# Varying a nanobody against a Xanthomonas DNA-binding protein

The target is a DNA-binding protein from Xanthomonas: MSRKSQMQQFTPRSPQQARQWLEANGMTVSAFARQHGVDRSVVHDLLRGRSQGKYGESHKAAVALGLKAPPNSATQIPTAKSSKG

The starting binder is a nanobody of 124 residues: QVQLVESGGGLVQAGGSLRLSCAASGFLSNVVFMGWYRQAPGKQRELVAAIMVFGGTNYGDSVKGRFTISRGNAKNTVYLQMNSLSVEDTAVYYCARVSLVPVPGGSVEFQYYWGQGTQVTVSS

Co-folded model of the target and the binder:
Amino acid sequence: MSRKSQMQQFTPRSPQQARQWLEANGMTVSAFARQHGVDRSVVHDLLRGRSQGKYGESHKAAVALGLKAPPNSATQIPTAKSSKG
Amino acid sequence: QVQLVESGGGLVQAGGSLRLSCAASGFLSNVVFMGWYRQAPGKQRELVAAIMVFGGTNYGDSVKGRFTISRGNAKNTVYLQMNSLSVEDTAVYYCARVSLVPVPGGSVEFQYYWGQGTQVTVSS
């Protein structure tokens, strides 16, 4: 029962696991989409496996659902343009 | 107002270990993941370890098997255990909380909230 050779790696959730997670938290697809500012149809497509979550809003939703890993670099850092007053 | 405060950095010899802590205060909605990024002089800020709000962890390739990210029970605290350190691990380590925010045009982007950073220096 040794686990000395197991590697800790990110394992993306399957669409089914993501649906189960939403259910376990009492969260509808519509509520999830509204909370994260993404289109409900985008979330639906990801959860049905019809979208790969490669770009744009779909990618952000996929990361939020655990279908994709977080970005390797912080390429979308909001510029700290100080307050405009 | 969100504030992130890192601690645990310092000078350590190669082969040694350090544990970083990140305490967060303030409310931040729509958090997707939290974690650690690092930046060495002249390089881009790169992912070290992330922990998703729903669970699940991700590591940069150069730290897999040596670093472990964890979260305190019901606390706004994230830890990074760093083992088997080498000189290539020398960098400023930043705690991050990352959420989705709306942008003009009806889309969303990742919004990173950073701590001040903590220096980790590994000497041979």
């Amino acid at each position: 029962m040794s686990r000395k050779s197991q590697m800790q790696q990110f394992t993306p959730r399957s669409p089914q696991q993501a649906r189960q997670w939403l259910e376990a938290n009492g969260m509808t697809v519509s509520a999830f989409a509204r909370q994260h500012g993404v289109d409900r149809s985008v979330v639906h497509d990801l959860l049905r496996g019809r979208s790969q979550g490669k770009y744009g809003e779909s990618h952000k939703a996929a990361v939020a659902l655990g279908l994709k890993a977080p970005p390797n670099s912080a390429t979308q850092i909001p510029t700290a343009k100080s307050s405009k007053g | 107002q969100v504030q992130l405060v890192e601690s645990g950095g310092g000078l350590v010899q190669a082969g040694g270990s350090l544990r970083l802590s990140c305490a967060a205060s303030g409310f931040l909605s729509n958090v997707v993941f939290m974690g650690w990024y690092r930046q060495a002089p002249g390089k881009q800020r790169e992912l070290v370890a992330a922990i998703m709000v729903f669970g699940g962890t991700n590591y940069g390739d150069s730290v897999k098997g040596r670093f472990t990210i964890s979260r305190g029970n019901a606390k706004n605290t994230v830890y990074l255990q760093m083992n088997s350190l080498s000189v290539e691990d020398t960098a400023v380590y930043y705690c991050a909380r990352v959420s989705l925010v709306p942008v003009p045009g009806g889309s969303v982007e990742f919004q990173y909230y950073w701590g001040q950073g903590t220096q980790v220096t590994v000497s041979s």

The site combines target helices, which carry Trp21, Glu57, His59, Lys60 and Val63, with loops that include Phe10, Arg13, Gly37 and the stretch from Pro70 to Ile77. The nanobody meets it with its three binding loops, CDR1 to CDR3, and part of its framework. Numbering is sequential along each chain. Every structure and binding effect described here comes from computation rather than measurement.

## F110V

Would F110V be a step backward for this binder? Yes, predicted binding worsens sharply. In the starting design, Phe110 of CDR3 rests against the target's His59, Lys60, Val63 and Pro71, bridging a helix and a loop. With valine, no reliable bound arrangement emerges, perhaps because the short side chain cannot span that gap.

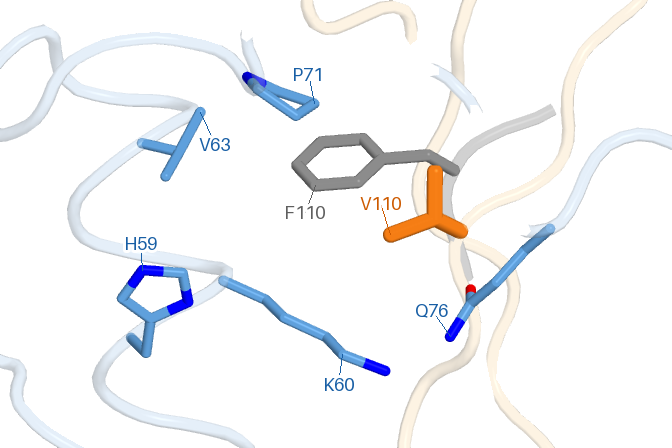
F110V, with the old side chain in gray, the new one in orange, and target residues including His59, Lys60, Val63 and Pro71 in blue. Only one of the repeated predictions is pictured each time, with dashes for its possible hydrogen bonds; the discussion ignores those that don't recur across predictions.

## F54V

Is it true that F54V would impair recognition of the target? No, recognition is predicted to improve. In CDR2, Phe54 lies against the target's Arg13, Trp21, Leu65 and Gly66. Valine still touches Trp21 and Leu65, and its backbone now hydrogen-bonds to Arg13 and Trp21. A smaller side chain may let the loop come close enough to form these bonds. F54V is carried forward.

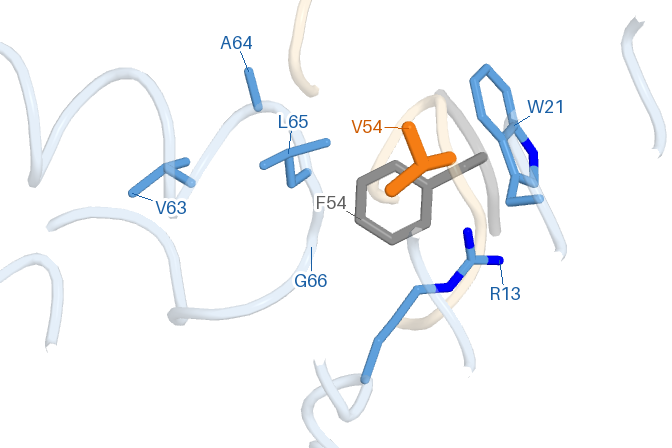
F54V beside the target's Arg13, Trp21, Leu65 and Gly66.

## V108F

What verdict describes the predicted effect of V108F on binding? Decline, and a steep one. Val108 in CDR3 sits against the target's Gly37 and Lys60, whereas the phenylalanine variant cannot be placed with confidence. Lying against glycine means lying close to the target's backbone, which may leave no room for a ring.

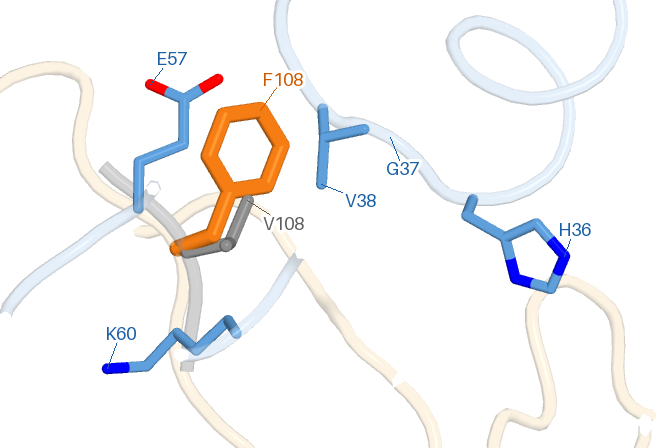
V108F near the target's Gly37, Val38, Glu57 and Lys60.

## F33T

Relative to the best design so far, would F33T be expected to raise or lower binding? Lower it, most likely by a lot. Phe33 in CDR1 covers a nonpolar patch formed by the target's Val63, Pro70 and Pro71. The smaller, more polar threonine reaches only Pro70, and the binder also loses hydrogen bonds to target Trp21, Asn72 and Ala74.

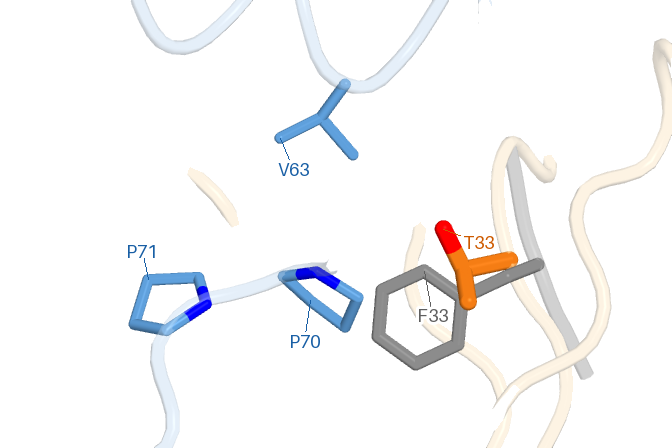
F33T facing the target's Val63, Pro70 and Pro71.

## F110Y

How does F110Y affect affinity for the target? Predicted affinity decreases. Tyrosine adds only a hydroxyl to this CDR3 ring, yet it gives up the target's His59 and Val63 while keeping Lys60 and Pro71. Burying a hydroxyl without a partner is costly, so the ring may shift to accommodate it.

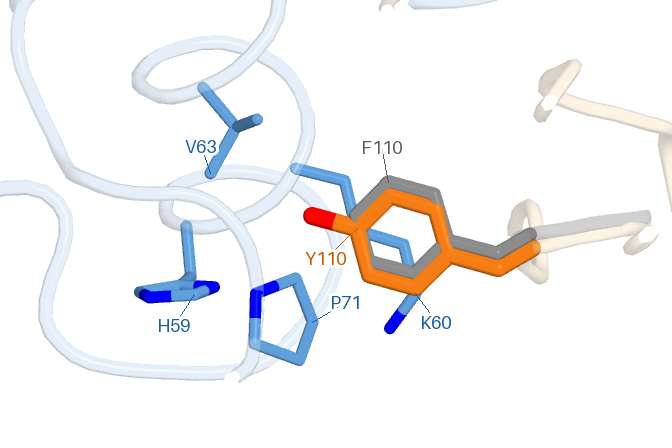
F110Y among the target's His59, Lys60, Val63 and Pro71.

## V32F

Would V32F set the binder back? Yes, modelled binding worsens. Val32 in CDR1 touches the target's Ala64, and phenylalanine reaches Val63 as well. However, the binder shifts, and its framework residues Tyr37 and Arg45 lose their hydrogen bonds to target Pro71 and Ala74. The added bulk seems to cost more elsewhere than it gains locally.

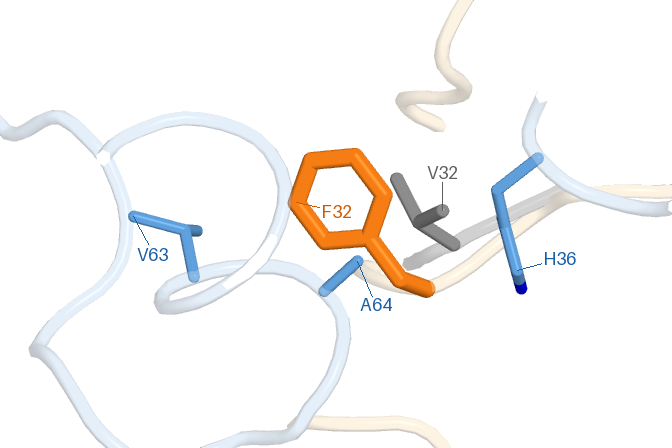
V32F beside the target's His36, Val63 and Ala64.

## A50I

A50I would impair recognition: true or false? True, according to the prediction. Ala50 in CDR2 only grazes the target's Pro70, while isoleucine makes fuller contact. Meanwhile, the framework loses hydrogen bonds to the backbone of target Pro71, Asn72 and Ala74, suggesting that the larger side chain pushes this loop away.

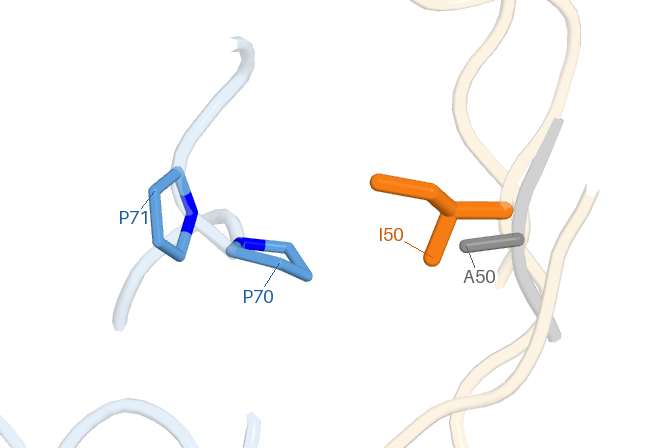
A50I next to the target's Pro70 and Pro71.

## F110L

What is the computed consequence of F110L for binding? Decline, by a wide margin. Leucine keeps this CDR3 position in touch with the target's Lys60 and Pro71 but loses His59 and Val63. Tyrosine loses the same partners at a smaller cost, so a flat aromatic ring probably offers something that hydrophobicity alone does not.

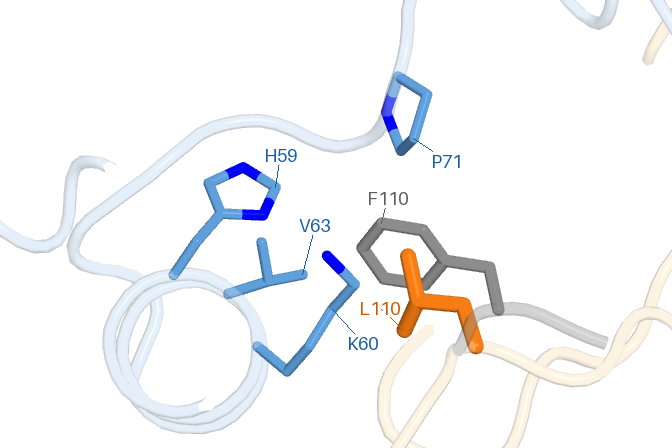
F110L with the target's His59, Lys60, Val63 and Pro71.

## F33R

Should we expect F33R to raise or lower binding? Lower it, and the predicted drop is large. The binder's Phe33 lies on the target's Val63, Pro70 and Pro71, and with arginine there is no dependable model of the complex. Those nonpolar side chains cannot offset a charge. Together with the threonine result, this suggests the patch needs a sizeable hydrophobic partner.

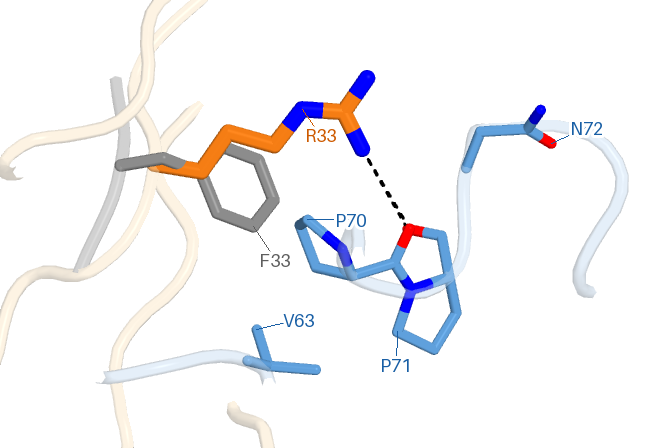
F33R near the target's Val63, Pro70, Pro71 and Asn72.

## Y112I

What does Y112I do to affinity? Computed affinity decreases. Tyr112 in CDR3 leans on the target's Ala74. Isoleucine instead meets Ile77 and Thr79 farther along the target, and forms backbone hydrogen bonds with Pro78 and Ala80. The binder moves and loses its framework bonds to target Pro71, Asn72 and Ala74, which the new contacts apparently do not repay.

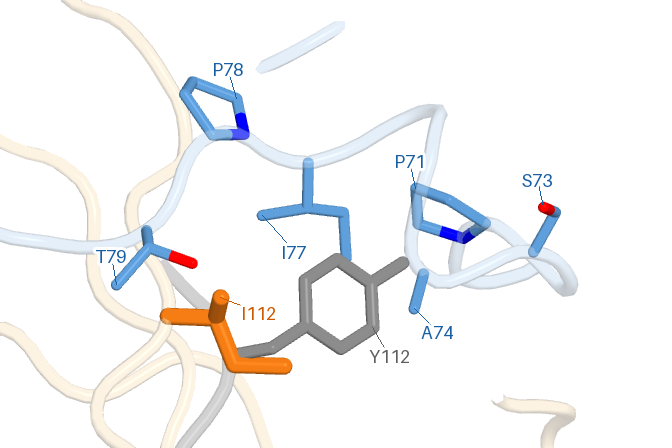
Y112I along the target's Ala74, Ile77, Pro78 and Thr79.

## V108D

Is V108D a step backward? Yes, binding is predicted to be far worse. The binder's Val108 offers a compact nonpolar surface to the target's Gly37 and Lys60. Aspartate could in principle pair with that lysine, but no convincing complex results. Stripping water from a charged group may be too expensive in such close quarters.

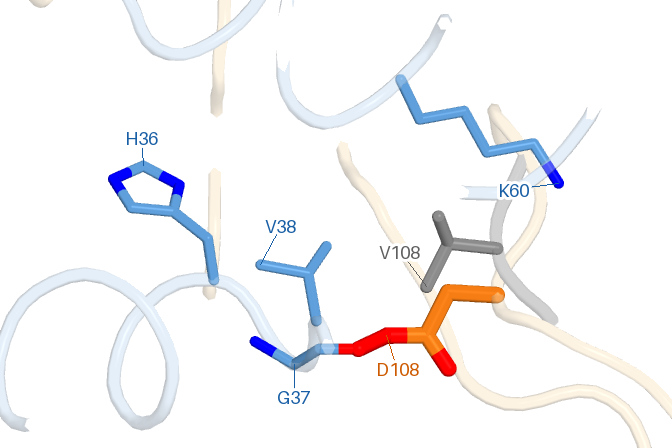
V108D beside the target's His36, Gly37, Val38 and Lys60.

## Y112M

Is it fair to say that Y112M would impair recognition? Yes, predicted recognition suffers badly. Like isoleucine, methionine at this CDR3 position trades the target's Ala74 for Ile77 and backbone bonds with Pro78 and Ala80. The binder's Trp114 also loses touch with target Ile77. The contacts do not explain why the penalty is larger than with isoleucine.

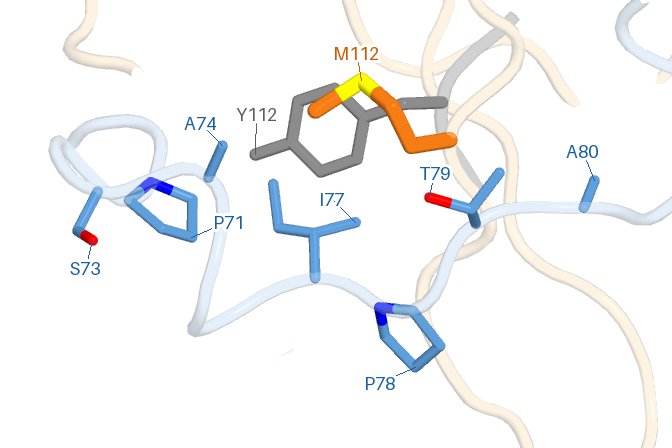
Y112M along the target's Ala74, Ile77, Pro78 and Ala80.

## Q111N

Which word sums up the expected binding effect of Q111N? None. Gln111 in CDR3 merely brushes the target's Thr79, and the shorter asparagine has a similarly faint contact with target Gln76. Neither amide appears to contribute much, and the best design so far keeps its glutamine.

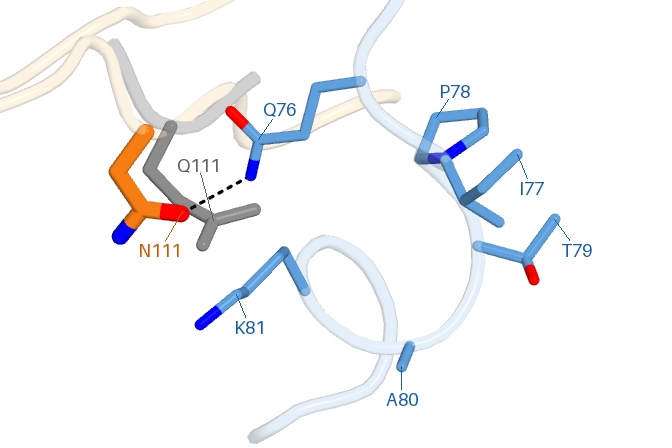
Q111N near the target stretch from Gln76 to Lys81.

## V54L

Compared with the best design so far, would V54L be expected to raise or lower binding? Lower it, most likely. Leucine in CDR2 retains the target's Trp21 and Leu65 and adds Phe32. Its backbone still bonds to target Arg13 but no longer to Trp21, so the extra carbon may hold the loop a little too far out.

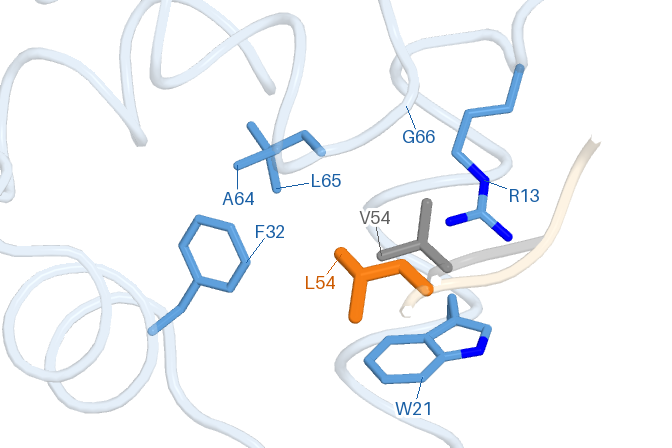
V54L among the target's Arg13, Trp21, Phe32 and Leu65.

## V54W

How does affinity respond to V54W? It decreases in the prediction. Tryptophan spreads across the target's Phe10, Arg13, Trp21 and Gly66, but gives up Leu65 and the backbone hydrogen bonds that valine makes. Phenylalanine, leucine and tryptophan all trail valine here, consistent with a close approach of CDR2 mattering more than a broad side chain.

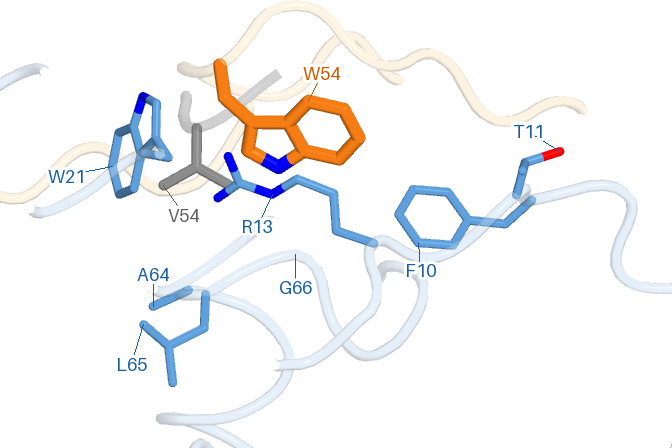
V54W beside the target's Phe10, Arg13, Trp21 and Gly66.

## N58A

Would N58A be a step backward for this binder? No, it is a predicted step forward. Asparagine and alanine at this CDR2 position both touch the target's Phe10 and Pro70, and the binder's Asp61 gains a contact with target Gln6. A methyl group plausibly suits the nonpolar phenylalanine and proline better than a polar amide does. N58A joins F54V in the best design so far.

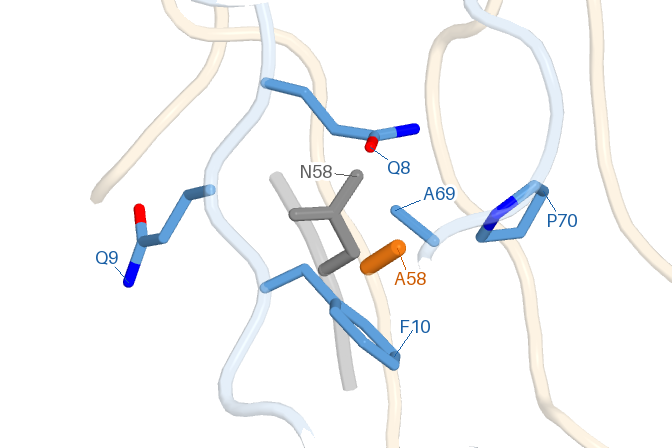
N58A with the target's Gln9, Phe10, Ala69 and Pro70.

## F110Y on the design carrying N58A

With Ala58 now in the binder, is it true that F110Y would impair recognition? True, modelled recognition is again impaired. Tyrosine once more keeps the target's Lys60 and Pro71 and loses His59 and Val63. The binder's Asn30 also drops its hydrogen bond to target Gln35. The same local loss in both backgrounds strengthens the case that the hydroxyl fits poorly.

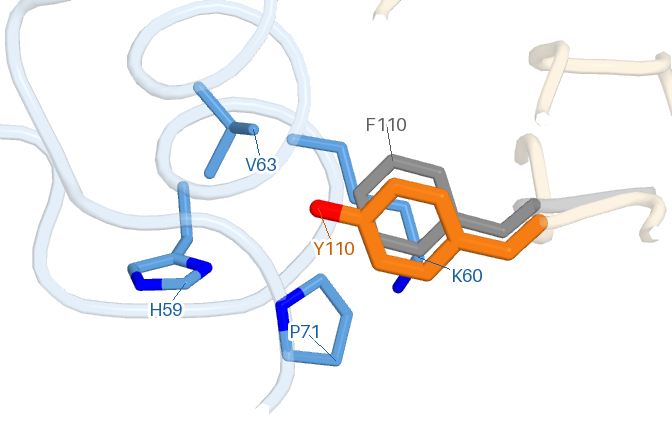
F110Y against the target's His59, Lys60, Val63 and Pro71.

## P102R

What is predicted for binding with P102R? Improvement. Pro102 in CDR3 has no lasting contact with the target. Arginine forms a salt bridge with the target's Glu57 and a hydrogen bond to the backbone of Gly37. Its length and positive charge probably account for the gain, though removing proline may also reshape the loop, and several other contacts rearrange. P102R is carried forward.

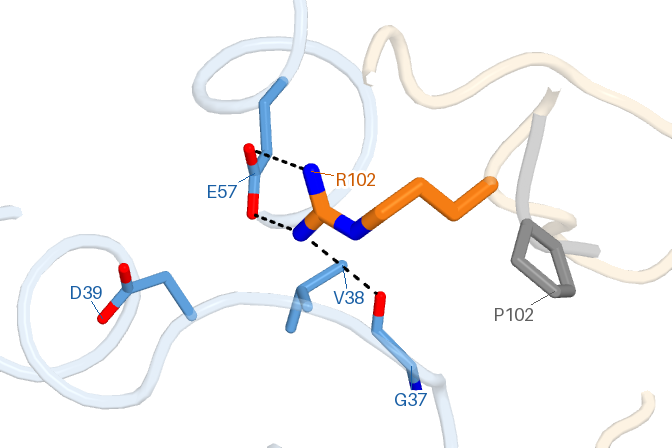
P102R near the target's Gly37, Val38, Asp39 and Glu57.

## S99R

Would S99R be expected to raise or lower binding? Neither; it would likely leave binding about the same. Neither serine nor arginine at this CDR3 position holds a consistent contact with the target. An added positive charge seems to do little without a partner, and the binder keeps Ser99.

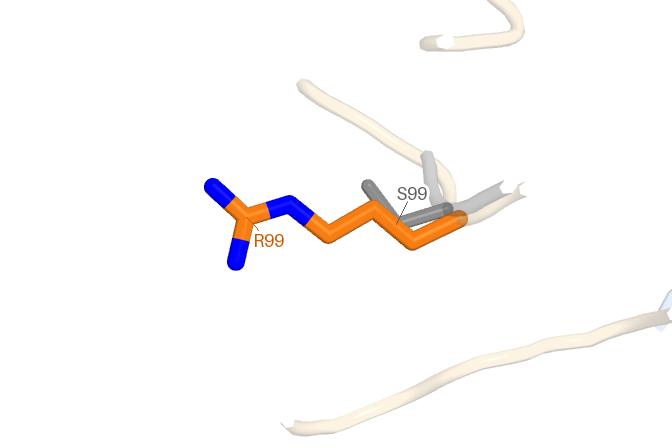
S99R, with no target residue close enough to be drawn.

## F54V, N58A and P102R together

The best design overall carries these three changes and is predicted to bind far better than the starting design, with a confidently modelled interface.

Its sequence is: QVQLVESGGGLVQAGGSLRLSCAASGFLSNVVFMGWYRQAPGKQRELVAAIMVVGGTAYGDSVKGRFTISRGNAKNTVYLQMNSLSVEDTAVYYCARVSLVRVPGGSVEFQYYWGQGTQVTVSS

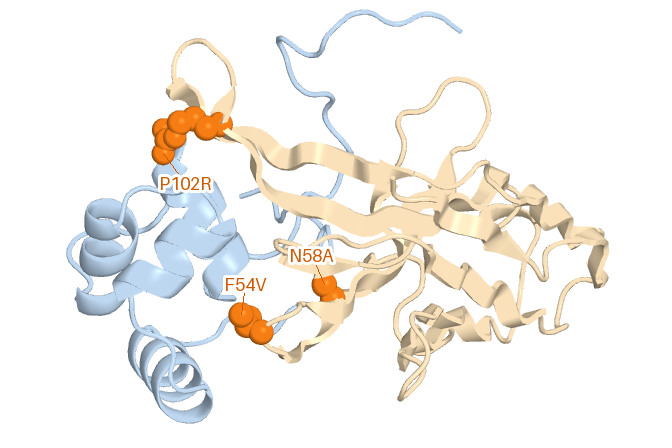
The whole final complex, with the target in pale blue, the binder in pale orange, and the side chains changed by F54V, N58A and P102R as orange spheres.

## What this target wants from a binder

The predictions favor a hydrophobic center built on the binder's Phe110 and Phe33. Phe110 spans the target's His59, Lys60, Val63 and Pro71, where even tyrosine falls short, and Phe33 covers target Pro70 and Pro71. Nearby, binder position 108 does best with a compact, nonpolar valine against target Lys60, and position 112 with tyrosine on target Ala74.

In CDR2, they favor small side chains at the positions tested: valine at 54, where the backbone bonds to the target's Arg13 and Trp21, and alanine at 50 and 58, near target Pro70. Positive charge is favored where it has a partner, as the binder's Arg102 has in target Glu57.

The predictions argue against shrinking the central phenylalanines, placing arginine at binder position 33 or aspartate at 108, and adding bulk at 32, 50, 54 or 108. Several lower-ranked variants gain a local contact while losing framework hydrogen bonds to the target's backbone between Pro71 and Ala74, so any new contact is best weighed against what it displaces.